The target was a bacterial protein annotated as containing an RNA polymerase sigma factor 70 region 4 type 2 domain, and the sequence used may be only one domain of it. Its site was a mostly helical surface of aromatic and aliphatic side chains, bordered by charged ones.

Target sequence: MRNKAQYSLDCDDGIEYSACQHEPSPQELLERKELFYHLWNALNSLPEVQGVRVEAHLILGKSYTRIAKEQGADRSAVRRSVKRGKTAMKKYLKKVL

Starting minibinder, 63 residues: MPESFVSHLPPEAREEFERQMAAARDRSPEDTDELRFQLFELAFWASGADPEYWLDFLARDDE

This is the structural model for those sequences.
Amino acid sequence: MRNKAQYSLDCDDGIEYSACQHEPSPQELLERKELFYHLWNALNSLPEVQGVRVEAHLILGKSYTRIAKEQGADRSAVRRSVKRGKTAMKKYLKKVL
Amino acid sequence: MPESFVSHLPPEAREEFERQMAAARDRSPEDTDELRFQLFELAFWASGADPEYWLDFLARDDE
Repeated sequence: MRNKAQYSLDCDDGIEYSACQHEPSPQELLERKELFYHLWNALNSLPEVQGVRVEAHLILGKSYTRIAKEQGADRSAVRRSVKRGKTAMKKYLKKVL
Repeated sequence: MPESFVSHLPPEAREEFERQMAAARDRSPEDTDELRFQLFELAFWASGADPEYWLDFLARDDE
């Protein structure tokens, strides 16, 4: 209620949708930090090899082919691992969000 | 073509993200949980920490 952009003045549209609030509020920062820890815990809930592959692909931006080459593994096995890991992480997040 | 947490960033921001990742590895050349945490946190905040983006990203399948 008190966070309406009237403190910023001259916002024309819905306050939550405008750029009048360029920095996240303390509440938004807390929510984002909680999301970060949920994602981190979700990643670490995966089996070790699957987690390494998911991290390499999703965070480090490596292709399935690159990951397979680095691990001496089959590309299709890497792709399946990442797909299963993403599904498991999504399932985890739905439980805690 | 790989999809990563930061694949949507402009080129300048992506270059800075990659520099910060390299610097973190130089400080911790071992693959420790602390290094992994730092790299994950860098990617998370660089992505804008948007929950809709993360949920959509995890739902995506083929690349």

All structures were modeled, and every effect on binding was a prediction drawn from them, not a measurement.

At the start, the binder's second helix laid Phe37, Phe40 and Phe44 across a patch that included target Phe36, Leu39 and Trp40, while binder Arg36 formed a salt bridge with target Glu55. The third helix reached target Met89, Leu93 and Leu97, and binder Phe5, in the N-terminal loop, lay against target Leu58 and Ile59. Each design was made from the best one so far, the incumbent, and compared with it.

The first design modeled Glu52→Arg, in the third helix, and it appeared to leave binding about the same. Neither side chain held a steady contact with the target, which may be why the charge reversal was tolerated. Binder Ala59 gained a contact with target Lys90, and binder Asp62 a hydrogen bond to target Tyr64, without evident benefit. The starting design remained the incumbent.

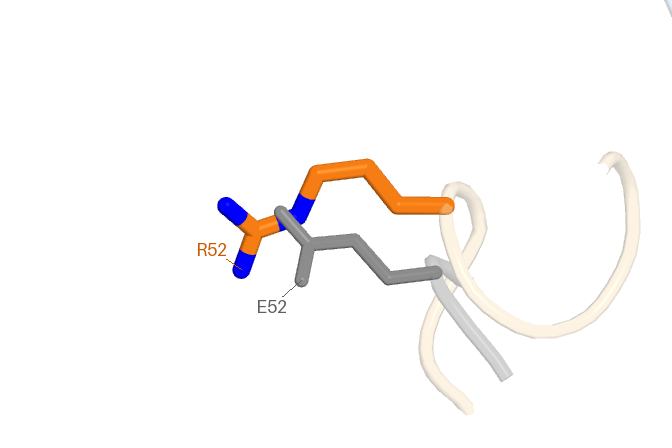
Glu52→Arg is shown with the old side chain in gray and the new in orange, with no target residue (blue in the close-ups) near enough to be drawn. Only one of the repeated predictions is pictured each time, with dashes for its possible hydrogen bonds; the text goes by what most predictions agree on, which may be fewer bonds.

Trp54→Leu, also in the third helix, was expected to strengthen binding. The tryptophan had rested against target Leu39, whereas the leucine only grazed target Leu35 and Leu39, and binder Ala59 picked up target Lys90. A smaller hydrophobic side chain may have let the helix settle more comfortably, although the Ala59 contact had just appeared in another design without helping. The edit was carried forward.

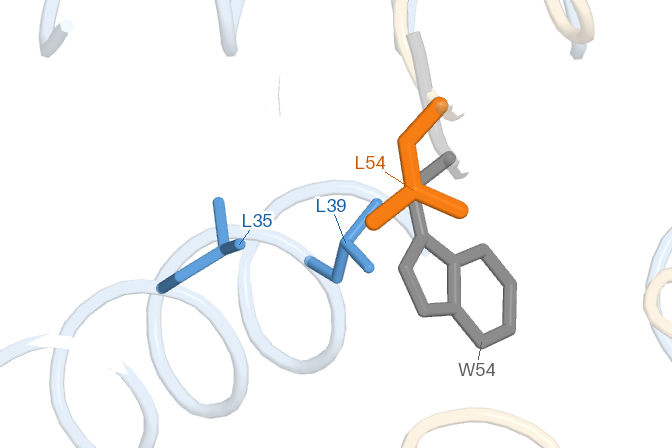
Trp54→Leu is shown beside target Leu35 and Leu39.

The model suggested that Phe40→Pro, in the second helix, severely hindered recognition of the target. The phenylalanine had sat among target Phe36, Leu39, Trp40, Leu43 and Ile59, and the variant could not be placed with confidence. Proline lacks both the aromatic ring and the backbone amide hydrogen that a helix uses, so packing and fold may both have suffered. The edit was dropped.

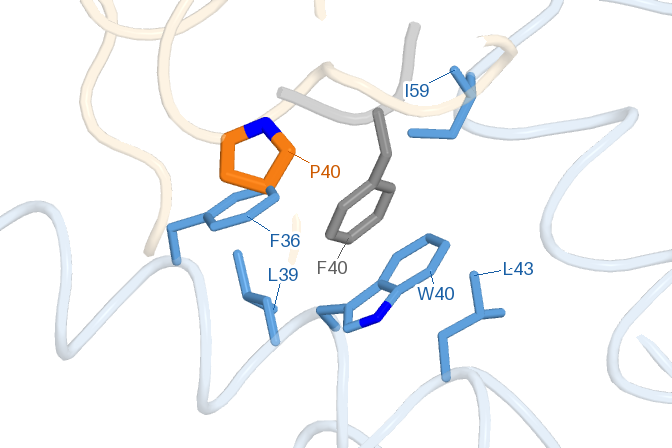
Phe40→Pro is laid onto the earlier pose, among target Phe36, Leu39, Trp40, Leu43 and Ile59.

The predicted affinity conferred by Phe37→Trp with Phe57→Asp trailed the incumbent's by a wide margin. Binder Phe37 had touched target Phe36, Tyr37 and Trp40, and binder Phe57, in the third helix, had covered target Leu58. No reliable complex emerged. The larger indole may have crowded the aromatic patch, or the aspartate may have put a charge against a nonpolar surface. The two effects could not be separated, and neither edit was kept.

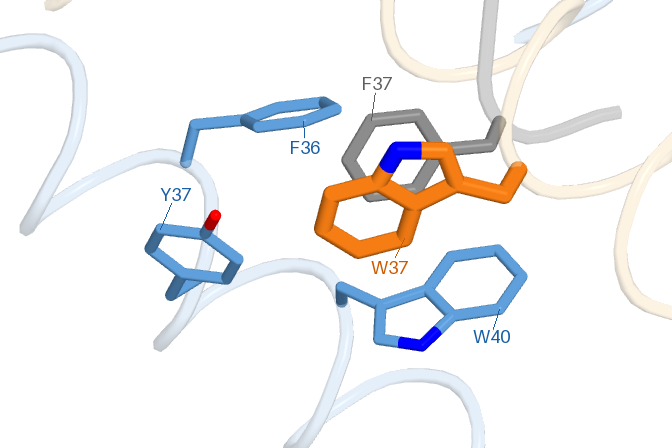
Phe37→Trp is shown with target Phe36, Tyr37 and Trp40.

For Leu39→Lys, in the binder's second helix, the prediction amounted to a large setback. The leucine had only brushed target Ile59 and Leu60, yet the variant had no convincing bound arrangement. The leucine may have supported the binder's own fold, or a charge may have been unwelcome beside those hydrophobic residues. The incumbent stood.

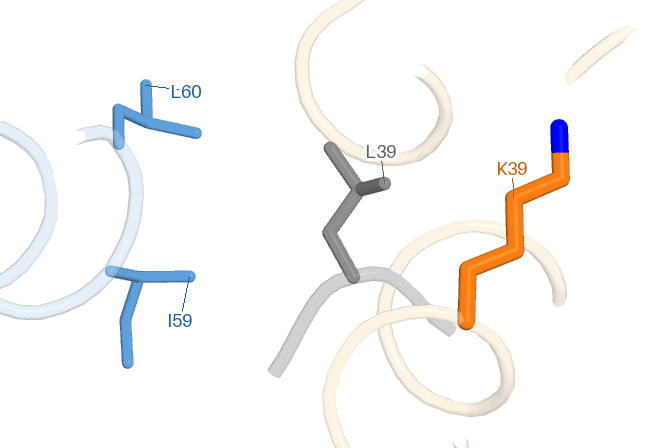
Leu39→Lys is superimposed on the earlier pose, near target Ile59 and Leu60.

For the Phe37→Lys variant, computed affinity fell relative to the incumbent. The lysine still lay against target Phe36 and Trp40 but no longer reached Tyr37. Contacts shifted elsewhere too: among other changes, binder Ser4 and Phe5 stopped packing against target Leu58, while binder Val6 found target Leu60. A charged side chain probably suited this aromatic patch less well than a nonpolar one, and the edit was discarded.

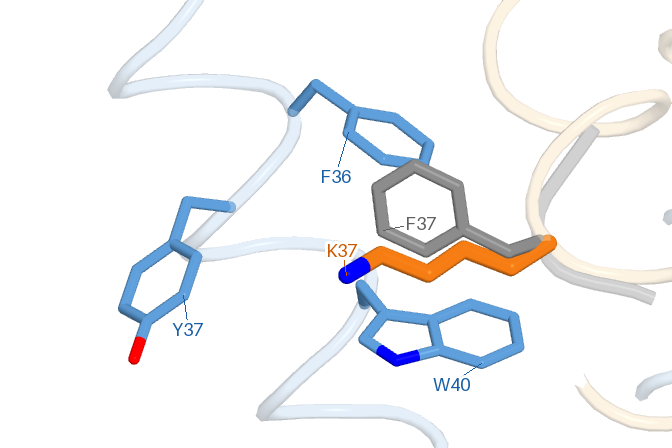
Phe37→Lys is shown against target Phe36, Tyr37 and Trp40.

The next design modeled Phe44→Ala with Glu63→Trp, and the pair appeared to impair binding greatly. Binder Phe44 had spanned target Arg32, Leu35, Phe36 and Leu39, and the C-terminal Glu63 had touched target Arg79. The variant's position on the target was uncertain. Cutting a broad ring back to a methyl group was a plausible cause, but so was replacing an acid beside an arginine with a bulky ring. Both edits were dropped.

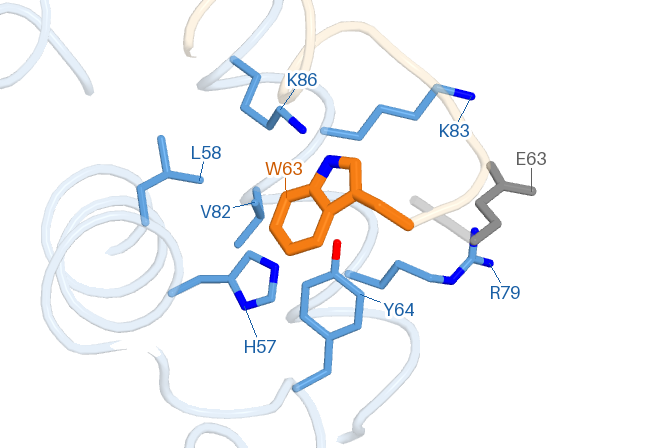
Glu63→Trp is laid onto the earlier pose, with target His57, Leu58, Tyr64, Arg79, Val82, Lys83 and Lys86.

Phe5→Ile together with Phe37→Leu was expected to strengthen binding greatly. Binder Ile5 kept the backbone-to-backbone hydrogen bond with target Leu58 but gave up the ring's packing against target Leu39, Leu58 and Ile59. Binder Leu37 held target Phe36 and Trp40, as the lysine had, but without a charge. Binder Phe44 also let go of target Arg32 and Leu39. Lost contacts did not explain a gain, though smaller hydrophobic side chains may have eased crowding. This design alone could not divide the credit, and both edits entered the new incumbent.

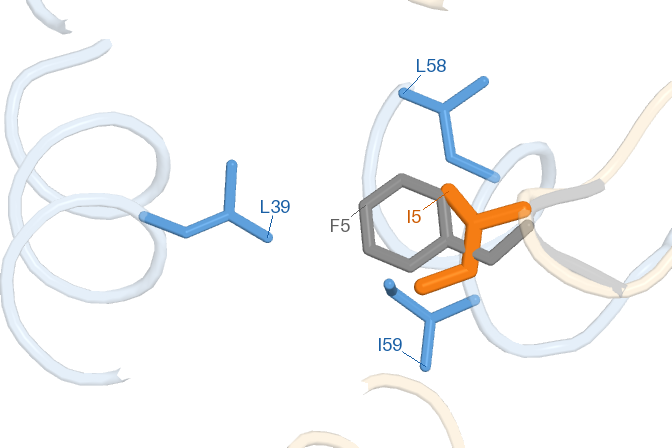
Phe5→Ile is shown with target Leu39, Leu58 and Ile59.

The model suggested that Asp33→Leu, in the second helix, strongly hindered recognition. The aspartate had made only glancing contact with target Trp40, and the variant yielded no trustworthy pose. So light a contact did not account for the loss, but the acid may have stabilized its own helix or helped position nearby binder Arg36. Asp33 was retained.

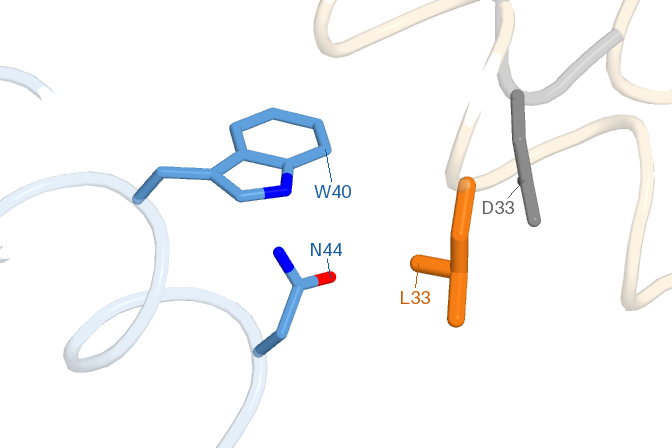
Asp33→Leu is shown near target Trp40 and Asn44.

The modeled affinity conferred by Met21→Ile with Arg25→Glu, both in the first helix, lagged far behind the incumbent's. Binder Met21 had skimmed target Ile59 and Leu60, and binder Arg25 had just reached Leu60. The variant could not be confidently positioned. Either a β-branched residue in the helix or the charge reversal could have unsettled the binder, and neither was kept.

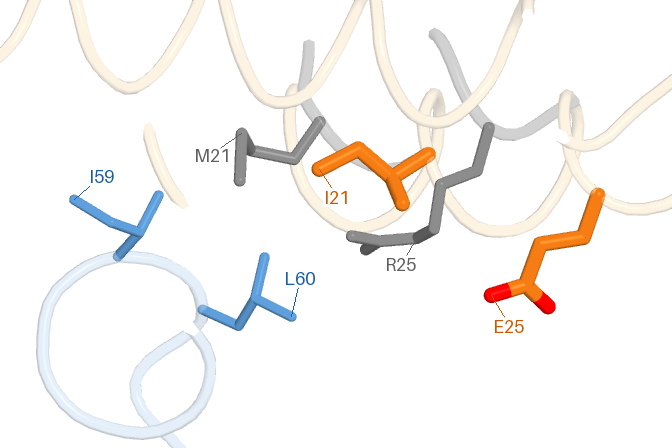
Met21→Ile and Arg25→Glu are superimposed on the earlier pose, beside target Ile59 and Leu60.

In sum, Gln20→Arg, in the first helix, was a large predicted setback. Neither residue had a lasting contact with the target, and the one change elsewhere was that binder Phe44 regained target Arg32. The contacts did not explain the result, and the incumbent stayed.

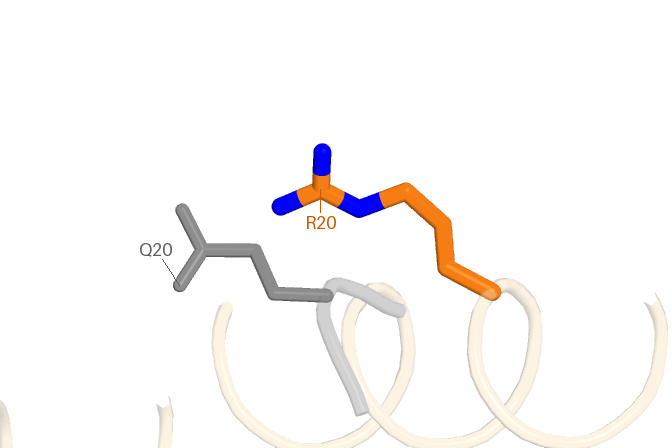
Gln20→Arg is shown with the old binder laid onto the new pose and no target residue close enough to draw.

For the Asp56→Glu variant, predicted affinity stayed about level. This third-helix position did not engage the target with either acid, and the edit preserved the charge. Binder Phe57 lost its backbone hydrogen bond to target Lys86 at no evident cost. The edit was not adopted.

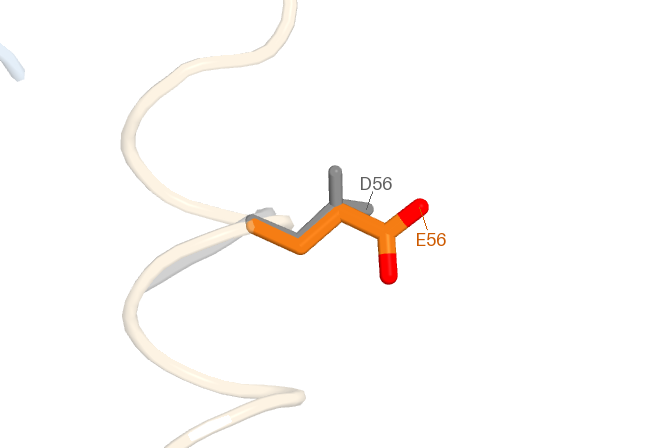
Asp56→Glu is shown with no target residue in drawing range.

Met21→Ile and Asp33→Leu were then modeled together, and they appeared to impair binding. Binder Ile21 lost the methionine's light touch on target Ile59 and Leu60, while binder Leu33 settled against target Trp40. That added hydrophobic contact apparently did not repay what the original residues had provided. The loss was smaller than with Asp33→Leu alone, for reasons the contacts left unclear, and the incumbent was kept.

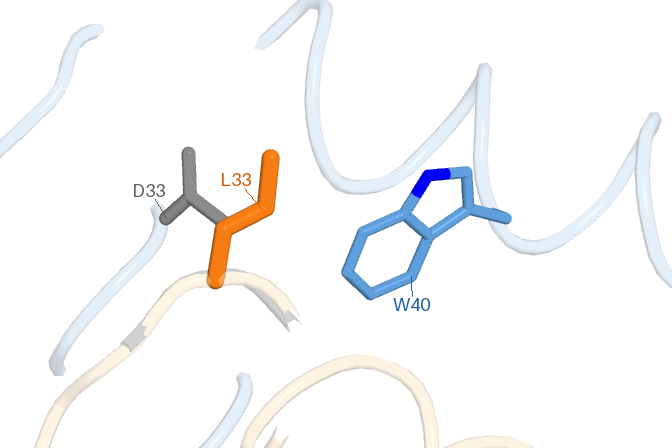
Asp33→Leu is shown beside target Trp40, with the old binder laid onto the new pose.

Glu18→Asp, in the first helix, was expected to leave binding essentially unchanged. Neither residue met the target steadily, so shortening the side chain while keeping its charge probably disturbed little. Glu18 stayed.

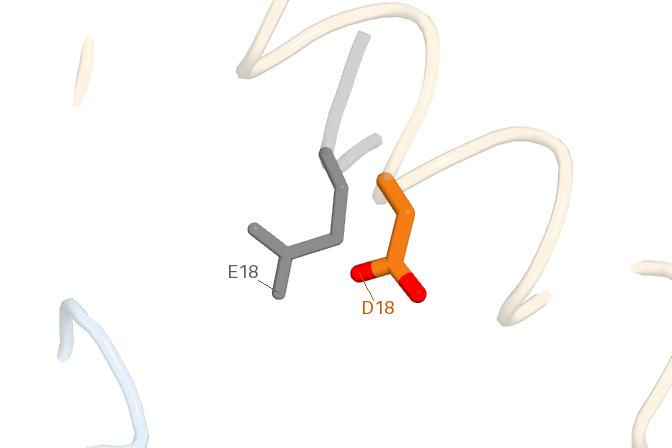
Glu18→Asp is shown with no target residue near enough to appear.

The model suggested that Ile5→Phe, which restored the starting residue, sharply hindered recognition. The ring again lay against target Leu39, Leu58 and Ile59, the backbone hydrogen bond to Leu58 persisted, and binder Phe44 regained target Leu39. Because binder Leu37 was unchanged, this design isolated position 5 and showed that isoleucine mattered in that background despite touching less. The ring may have made its contacts at the price of strain in the loop. Ile5 was kept.

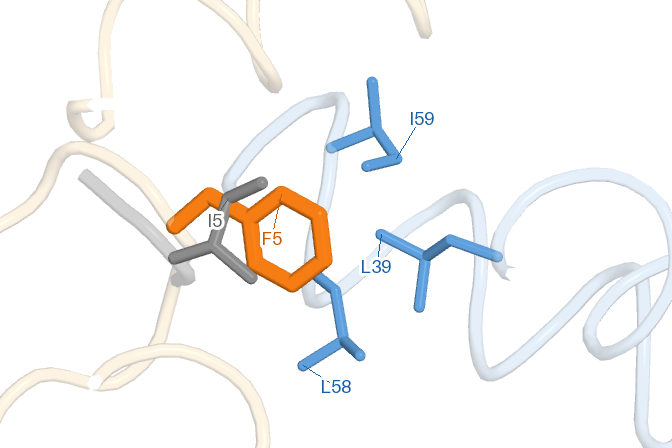
Ile5→Phe is shown against target Leu39, Leu58 and Ile59.

The computed affinity conferred by Leu42→Ala with Glu52→Arg fell far short of the incumbent's. Neither position had a steady target contact before or after. Binder Ser4 lost target Leu58 and binder Phe57 lost its hydrogen bond to target Lys86, while binder Arg36 and Phe44 gained packing against target Glu55 and Leu39, respectively. Glu52→Arg had been neutral in the starting design, so suspicion fell on the loss of Leu42, which may have braced the second helix within the binder. That edit was never tested alone, and the pair was dropped.

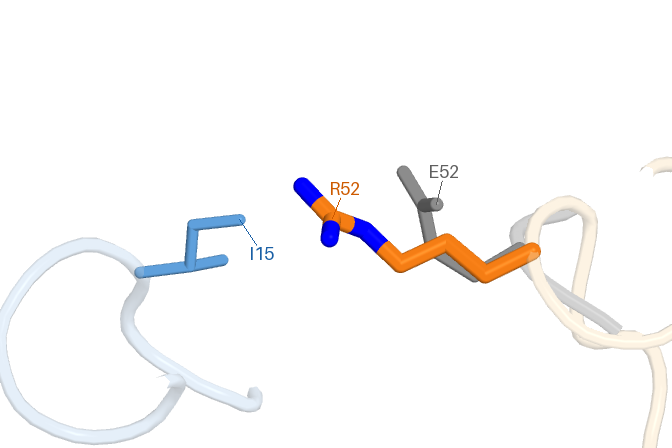
Glu52→Arg is shown with target Ile15.

The best design overall carried Phe5→Ile, Phe37→Leu and Trp54→Leu. It was predicted to bind far better than the start, with a confidently modeled interface.

Final sequence: MPESIVSHLPPEAREEFERQMAAARDRSPEDTDELRLQLFELAFWASGADPEYLLDFLARDDE

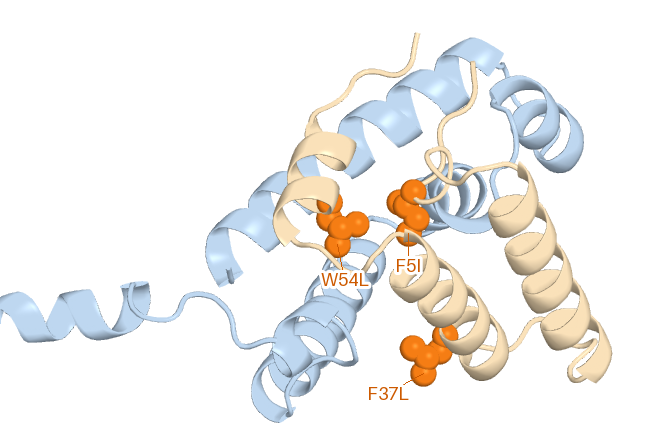
The whole final complex is shown with the target in pale blue, the binder in pale orange and the side chains that differ from the start as orange spheres.

The predictions favored a hydrophobic face on the binder's second helix, with aromatic Phe40 among target Phe36, Leu39, Trp40, Leu43 and Ile59, Phe44 over target Leu35 and Phe36, and a nonpolar residue such as leucine at position 37. Beside them, binder Arg36 supplied a salt bridge to target Glu55 and a hydrogen bond to target Asn44. On the third helix, leucine was preferred to tryptophan at position 54, binder Phe57 covered target Leu58, and binder Leu55 and Leu58 lay along the target from Lys86 to Leu97. In the loop, position 5 did better with isoleucine than phenylalanine, keeping its backbone hydrogen bond to target Leu58.

The predictions disfavored proline at binder position 40, lysine at 37 or 39, leucine at 33 and arginine at 20, as well as the paired edits that removed Phe44, Phe57, Met21 or Leu42. Overall they favored compact aliphatic side chains around a retained aromatic center, and caution even with residues that scarcely met the target.